# Reading a nanobody interface, swap by swap

The target is the RQC P-site tRNA stabilizing factor from Synergistota, or possibly one domain of it. The site combines a helix, the short loop after it, neighboring strands and the C-terminal tail.

Target sequence: MRVDKFLKLARIVKRRTVAQEMAEAGAVRVSGRVAKPSTEVRAGDQLEVDFPSRFLRVKVLTADEGEIKRKAAAFEVLEDRKVSREEPW

Starting nanobody (VHH) sequence: QVQLQESGGGLVQAGGSLRLSCTTSGFAYFILYISWFRQAPGEEREFVGRIFIIFGETRYADSVKGRFTISRDNAKNTFYLQMNSLKTEDTAVYYCAAAKGFGEYAYWGQGTQVTVSS

Structure prediction before any mutation:
């Protein structure tokens, strides 16, 4: 499944167009590599998402659309922490 | 390829207002957020405020909350820092910076001087 579709279906991101824009901006990693919107996601992959005030890392449990729509747990949270973005680097 | 240019700095009396501009080129939809920083002589660079481009969410340092506002002009790929109720302690070189995700990369402008006289 495309990562942009997965982020929307798993409700990590509310709108698919936002998921596409985040991936294009380099805010999404799939198993340690910066993803494109079309990057494939499979069960066992780790996703990292860089939100304005939040870092999220998850393990993908299923990338099957039917299972996600039937409310199967799509991911397990590995890390969820606040970030300030106030450091010059 | 990513370029930032600050403008609008100058001399202003305390209590006055000034608007800084940050003009961006070649990357508007590839940048996750634009931040303003400032640095006074002999001090470390200080965070002023940020706009998260996709969500439009803004955040400000406590020292400028209620006085400073970040906005953008979608048509011109320009970001603004509106500075109101200026104080002498706001005197600094102001920088805009752009970042892609995960904060590992930043693109910096050259800075613009703001001097607030009493």
């Amino acid at each position: 499944m495309r990562v942009d579709k997965f982020l929307k279906l798993a409700r990590i991101v509310k709108r698919r167009t936002v998921a596409q824009e985040m991936a294009e901006a380099g805010a999404v990693r799939v198993s340690g590599r910066v993803a494109k919107p079309s990057t494939e996601v499979r069960a066992g992959d780790q996703l990292e998402v860089d939100f304005p005030s939040r870092f999220l890392r998850v393990k993908v449990l299923t990338a099957d659309e039917g299972e996600i729509k039937r409310k199967a747990a799509a991911f397990e949270v590995l890390e969820d922490r606040k970030v300030s973005r106030e450091e010059p680097w | 390829q990513v370029q930032l240019q600050e403008s609008g700095g100058g001399l202003v009396q305390a209590g006055g207002s000034l608007r800084l501009s940050c003009t961006t080129s070649g990357f508007a939809y590839f940048i996750l957020y634009i931040s303003w920083f400032r640095q006074a002589p002999g001090e470390e660079r200080e965070f002023v405020g940020r706009i998260f481009i996709i969500f439009g969410e803004t955040r400000y340092a406590d020292s400028v909350k209620g006085r400073f506002t970040i906005s953008r002009d979608n048509a011109k790929n320009t970001f603004y820092l509106q500075m109101n109720s200026l104080k002498t302690e706001d005197t600094a070189v102001y920088y805009c910076a752009a970042a892609k995700g995960f904060g590992e990369y930043a693109y910096w402008g050259q800075g613009t001087q703001v001097t607030v006289s009493s």

Numbering is sequential along each chain and follows no antibody scheme. On the target, the helix presents V18, E21, M22, E24 and A25, then turns through G26 and A27. The strands carry V28, R29, E48 to F51 and F55, with P52 in an adjoining loop, and the tail ends in P88 and W89.

All structures and binding outcomes here are computed, and none is measured. Each trial edits the parent sequence, meaning the best design so far, and is compared with it.

## Trial 1: R50K and G101A

Together, R50K in CDR2 and G101A in CDR3 are computed to be unfavorable. In the parent sequence, R50 hydrogen-bonds to the backbone of target S84 and rests on target R85, while G101 grazes target A25 to A27 and D50. The variant cannot be placed reliably, and the swaps' effects cannot be separated here.

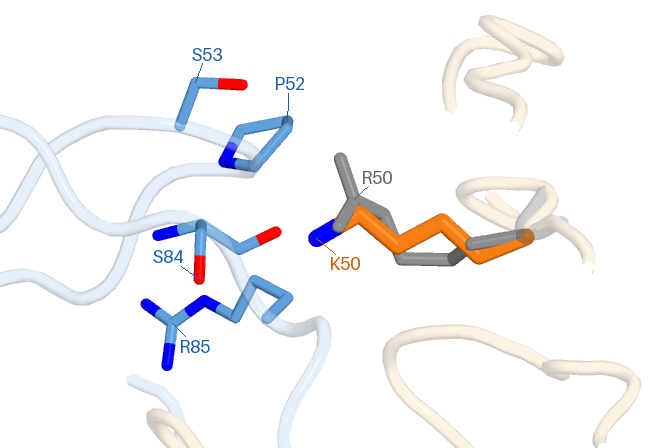
R50K laid onto the earlier design's pose near target S84 and R85, with the old side chain gray, the new one orange and target residues blue. The close-ups each come from a single predicted structure, whose polar contacts are dashed; only those that persist from model to model count as bonds in the text.

## Trial 2: A99S

With A99S in CDR3, the nanobody is predicted to bind worse. The alanine has no steady target contact, and the serine variant's position is uncertain, so contacts do not explain the cost of adding a hydroxyl. The starting design remains the parent sequence.

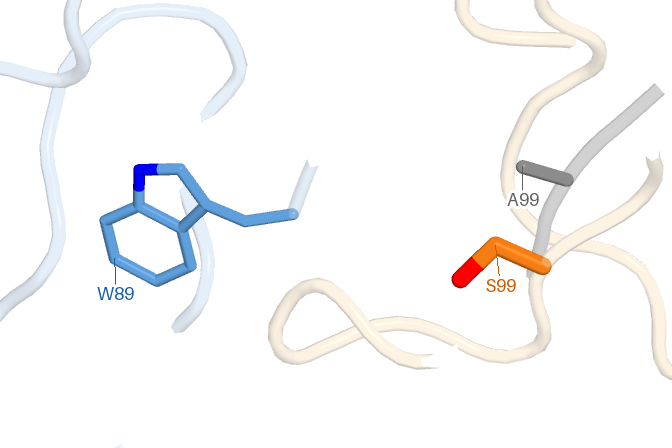
A99S, shown with target W89.

## Trial 3: L32Y

The CDR1 swap L32Y is expected to give a much stronger binder. Leucine lies against target A27 and D50. Tyrosine keeps those contacts, reaches target M22 and A25, and hydrogen-bonds to the backbone of target D50. Its long, hydroxyl-tipped side chain plausibly ties helix and strand together.

Elsewhere, binder K100 meets target A25, and binder E104 forms a salt bridge with target R29. Binder Y33, R50 and R59 give up their respective packing, hydrogen bond and salt bridge with target R85, S84 and E86. L32Y is carried forward.

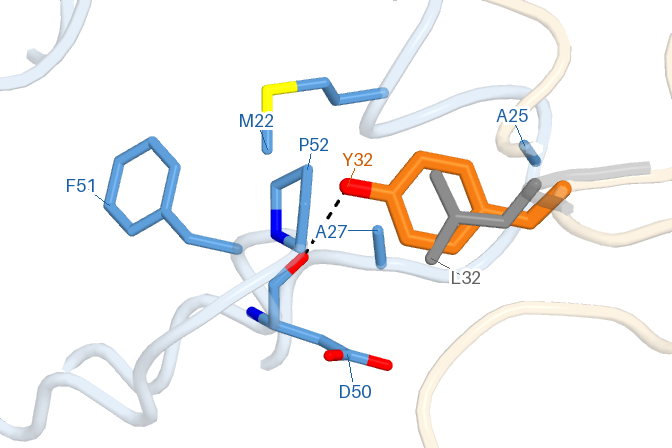
L32Y among target M22, A25, A27 and D50.

## Trial 4: Y32V and Y33E

Combining Y32V and Y33E in CDR1 gives a variant predicted to bind far worse. It removes both the ring spanning target M22 to D50 and the ring now lying against target W89, and no dependable pose emerges. Lost aromatic surface or the added negative charge could be responsible. Both tyrosines stay.

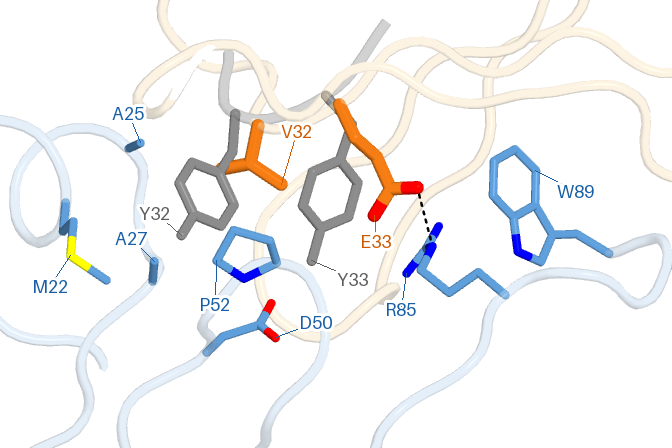
Y32V and Y33E with target M22, A25, A27, D50 and W89.

## Trial 5: Y32N

On its own, Y32N is computed to be strongly unfavorable. Asparagine only brushes target A25, A27 and D50, losing tyrosine's contact with target M22 and its backbone hydrogen bond. Binder K100 also leaves target A25, although binder Y33 regains target R85. A polar group apparently cannot stand in for tyrosine without the ring's reach and surface.

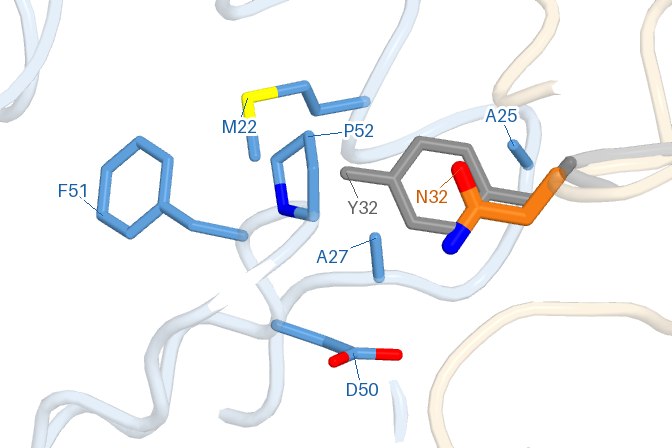
Y32N beside target M22, A25, A27 and D50.

## Trial 6: F30W

Predicted binding is essentially unchanged by F30W in CDR1. Phenylalanine skims target E24 and A25, whereas tryptophan settles against E24, and binder K100 loses its contact with target A25. The larger ring seems to bring no net benefit, so the parent sequence stands.

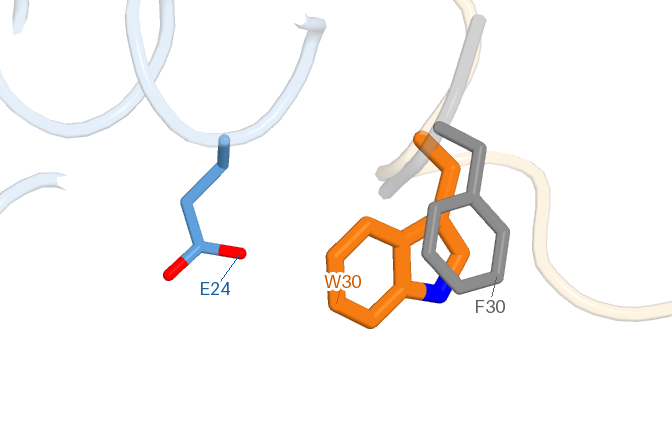
F30W next to target E24.

## Trial 7: F102R

The CDR3 swap F102R is expected to make a much weaker binder. Phenylalanine covers target A27, V28, R29, E48, V49, D50 and F55, and its backbone hydrogen-bonds to D50. Arginine retains only the packing against target D50 and F55. Binder Y32, F37 and K100 also lose contacts, while binder R59 gains one. Despite the nearby acids, this patch appears to suit a flat nonpolar ring better than a flexible cation.

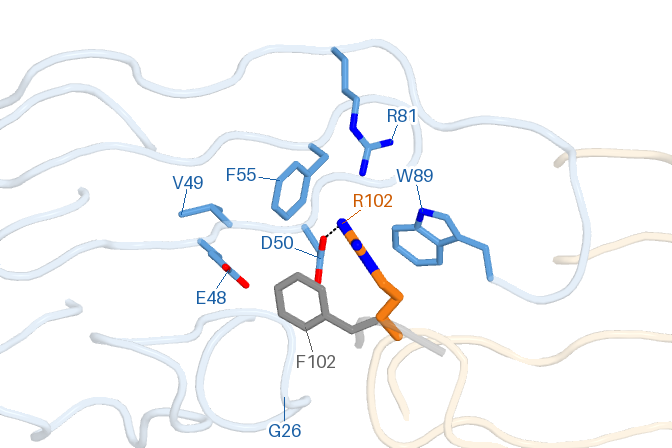
F102R with target E48, V49, D50 and F55.

## Trial 8: F30M

The F30M variant is predicted to bind about as well as the parent sequence and is not kept. Methionine, like phenylalanine, makes only glancing contact with target E24 and A25, which suggests that an aromatic ring contributes little here.

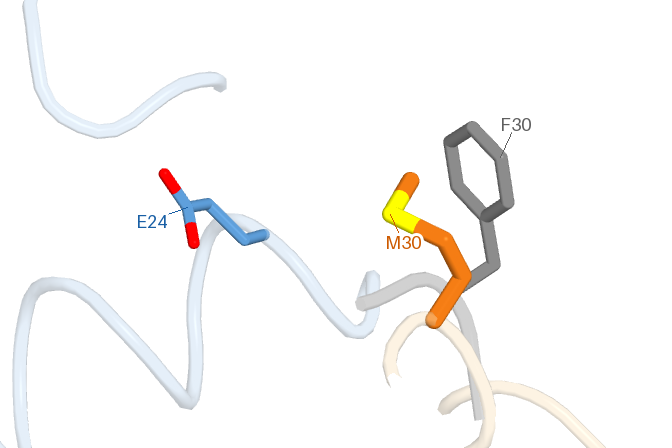
F30M next to target E24.

## Trial 9: E104D

E104D in CDR3 is computed to be neutral. Aspartate is shorter than glutamate by a methylene but preserves the salt bridge with target R29, so the pairing seems to tolerate either length. The parent sequence keeps E104.

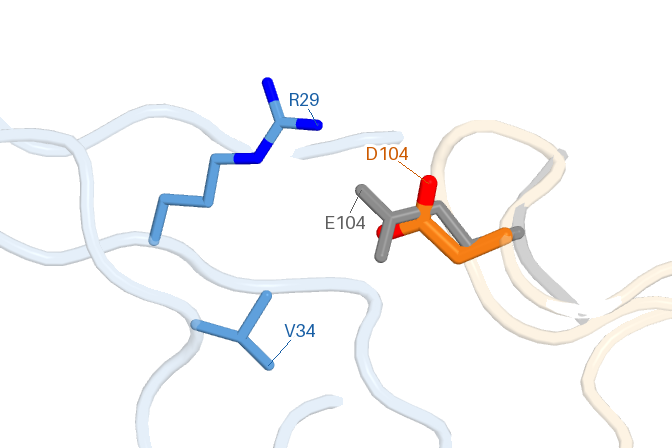
E104D with target R29 and V34.

## Trial 10: G103F

With G103F in CDR3, the nanobody is predicted to bind far worse. Glycine lightly touches target W89, and the variant has no reliable placement. A bulky ring may crowd the target's tail or distort the loop that presents binder F102, though neither explanation is established.

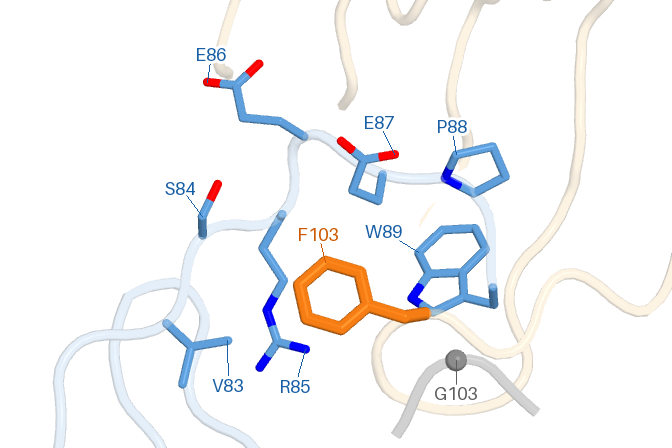
G103F laid onto the earlier design's pose, with target V83 through W89.

## Trial 11: F102Y

F102Y is computed to be strongly unfavorable. The swap adds just a hydroxyl to the ring seated against the target's strands, yet the variant cannot be positioned with confidence. One possibility is that this snug patch offers the hydroxyl neither room nor a hydrogen-bond partner.

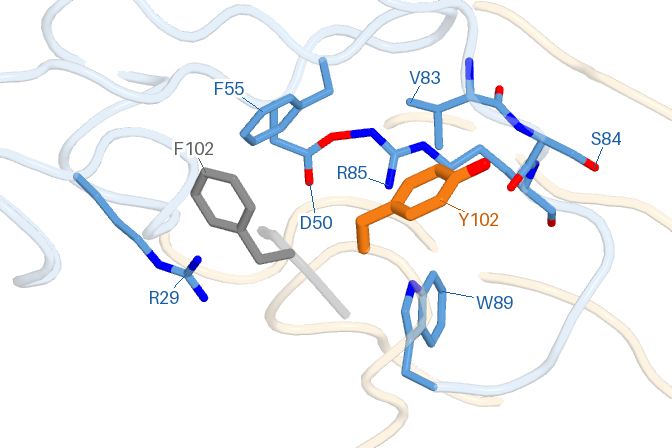
F102Y laid onto the earlier design's pose, near target R29, D50, F55 and W89.

## Trial 12: R50N and G101L

A much weaker binder is expected from R50N with G101L. In the current parent sequence, R50 lies against target W89, and G101 makes a backbone-to-backbone hydrogen bond with target A25. In their place, asparagine merely grazes target R85 and leucine leans on target G26. The pose shifts, separating binder K100 from target A25 and binder F102 from target V49. Either swap could drive this, and neither is kept.

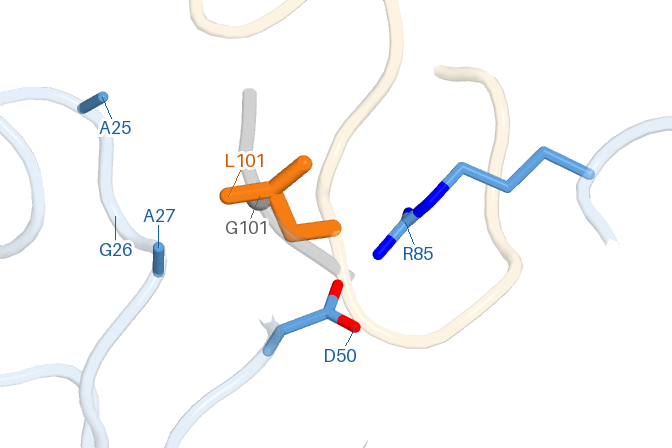
G101L with target A25, G26, A27 and D50.

## Trial 13: E57L

The CDR2 swap E57L leaves predicted binding about the same. Glutamate and leucine both rest against target P52, suggesting that this contact depends on side-chain carbons more than on charge. Binder E57 stays.

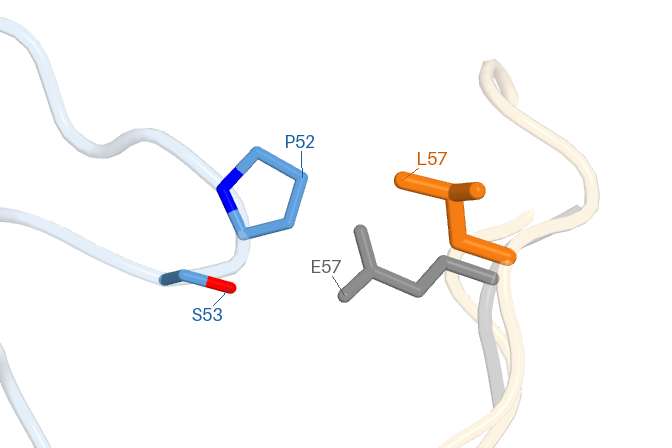
E57L beside target P52 and S53.

## Trial 14: F30S and K100R

The variant carrying F30S in CDR1 and K100R in CDR3 is predicted to bind better. Serine sits against target E24 and A25, which phenylalanine only skimmed. Arginine keeps lysine's contact with target A25 and adds a hydrogen bond to the backbone of target E24. Carbonyls at a helix end are often free to accept such bonds, which may help, but neither swap is tested alone. Both enter the parent sequence.

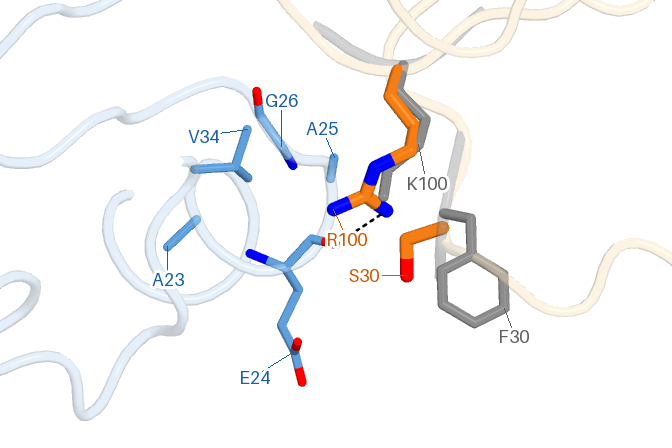
K100R and F30S with target A23, E24, A25 and G26.

## Trial 15: A99R and G103S

The CDR3 pair A99R and G103S is computed to be unfavorable. Alanine now sits against target W89, which arginine hardly reaches, and serine loses glycine's faint contact with it. Binder R45, F52 and E57 gain contacts, but binder F102 loses its backbone hydrogen bond to target D50, and binder E104 its salt bridge with target R29. The pair may unsettle CDR3, and it is dropped.

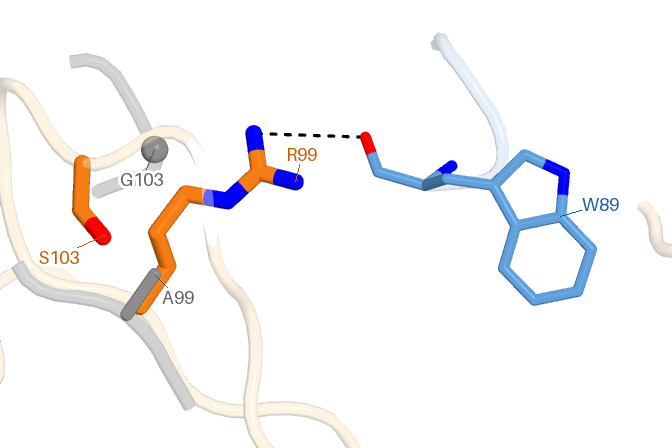
A99R and G103S with target W89.

## Trial 16: G101A

Taken alone, G101A is expected to give a weaker binder. Alanine preserves the backbone hydrogen bond with target A25 and adds contact with target A27 and D50, but binder F102 loses target V28 and V49. Even a methyl group may be enough to nudge the neighboring ring from its seat. Glycine stays.

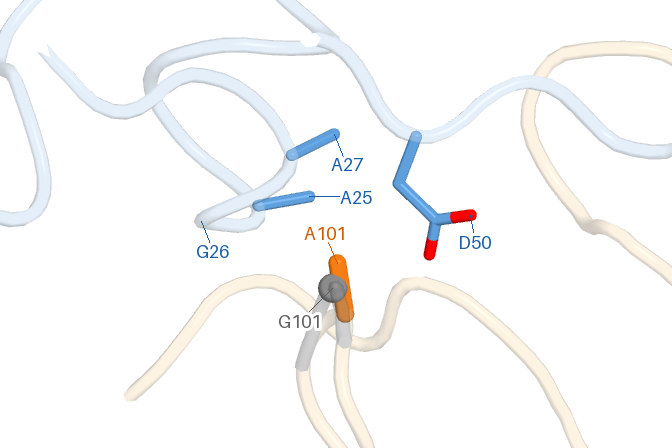
G101A among target A25, G26, A27 and D50.

## Trial 17: Y33T

With Y33T in CDR1, the nanobody is predicted to bind better. Tyrosine lies against target W89, whereas threonine scarcely meets it, so the contacts do not explain the gain. Perhaps the smaller side chain leaves the tail more room. Y33T joins the parent sequence.

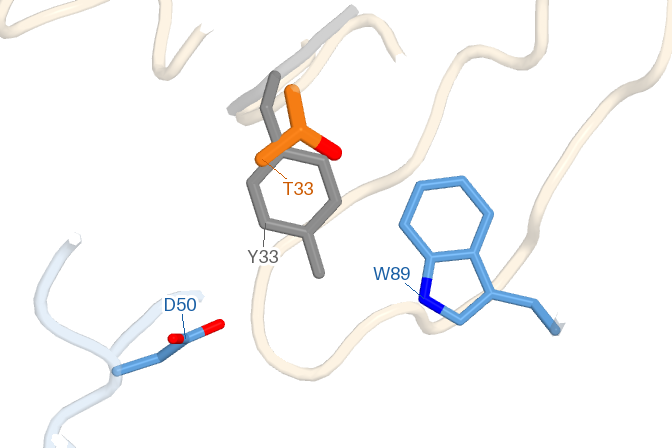
Y33T with target D50 and W89.

## Trial 18: S30K

S30K is computed to make little difference. Serine contacts target A25 in the parent sequence, and lysine extends to target E21 and E24 as well, without forming a salt bridge. The cost of restraining a flexible side chain may offset the added contact. Serine stays.

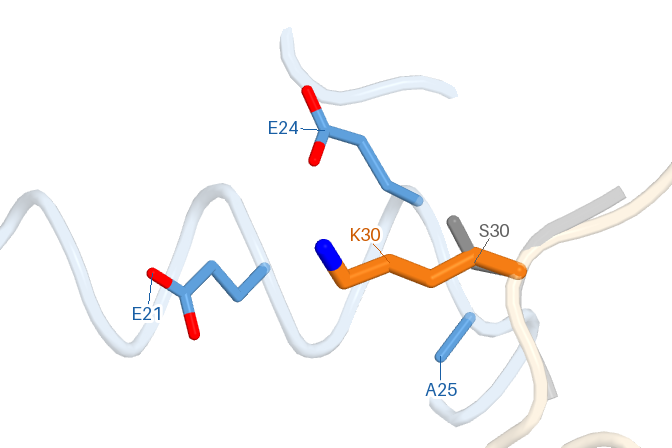
S30K beside target E21, E24 and A25.

## Trial 19: F102D

The F102D variant is predicted to bind worse and is not kept. Aspartate gives up phenylalanine's broad packing and backbone hydrogen bond, only brushing target G26, R29 and V34. Binder Y32 stops packing against target D50, binder A106 leaves target W89, and the salt bridge to target R29 disappears. A short acid probably covers this surface poorly and may be repelled by target E48 and D50.

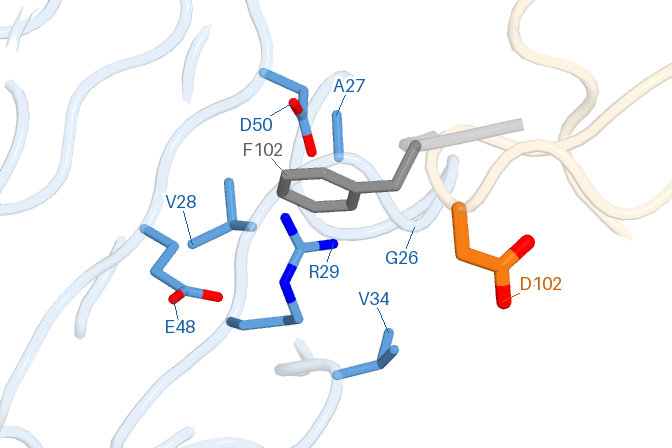
F102D with target G26, R29, V34, E48 and D50.

## What this target wants from a binder

The best design overall comes from trial 17. It carries F30S, L32Y, Y33T and K100R, and is predicted to bind far better than the start, with a confidently modelled interface.

Final sequence: QVQLQESGGGLVQAGGSLRLSCTTSGFAYSIYTISWFRQAPGEEREFVGRIFIIFGETRYADSVKGRFTISRDNAKNTFYLQMNSLKTEDTAVYYCAAARGFGEYAYWGQGTQVTVSS

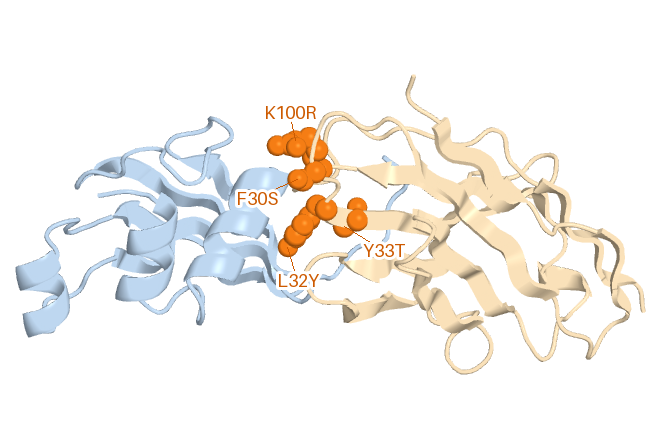
The whole final complex, with the target pale blue, the binder pale orange and side chains that differ from the start as orange spheres.

The predictions favor a binder anchored by aromatic residues at positions 32 and 102. Tyrosine at 32 covers target A25, A27 and D50, and phenylalanine at 102 lies across the target's strands. Both hydrogen-bond to target D50. Around them, the preferred binder has glycine at 101, bonded to the backbone of target A25, and glycine at 103. Either acid at 104 can pair with target R29.

Binder R100 with S30 is favored as a pair at the end of the target's helix, and threonine is preferred to tyrosine at binder position 33. Positions 30 and 57 tolerate the single swaps tried. Binder I54 and F55 cover the helix, while binder F37, R45, F47, R50, A99, A106 and W108 meet the tail, although most of these positions go untested.

The predictions argue against short replacements for binder Y32, a charge or hydroxyl at 102, added bulk at 101 or 103, and serine at 99. Extra contact alone is a poor guide, especially when it disturbs the seating of binder F102.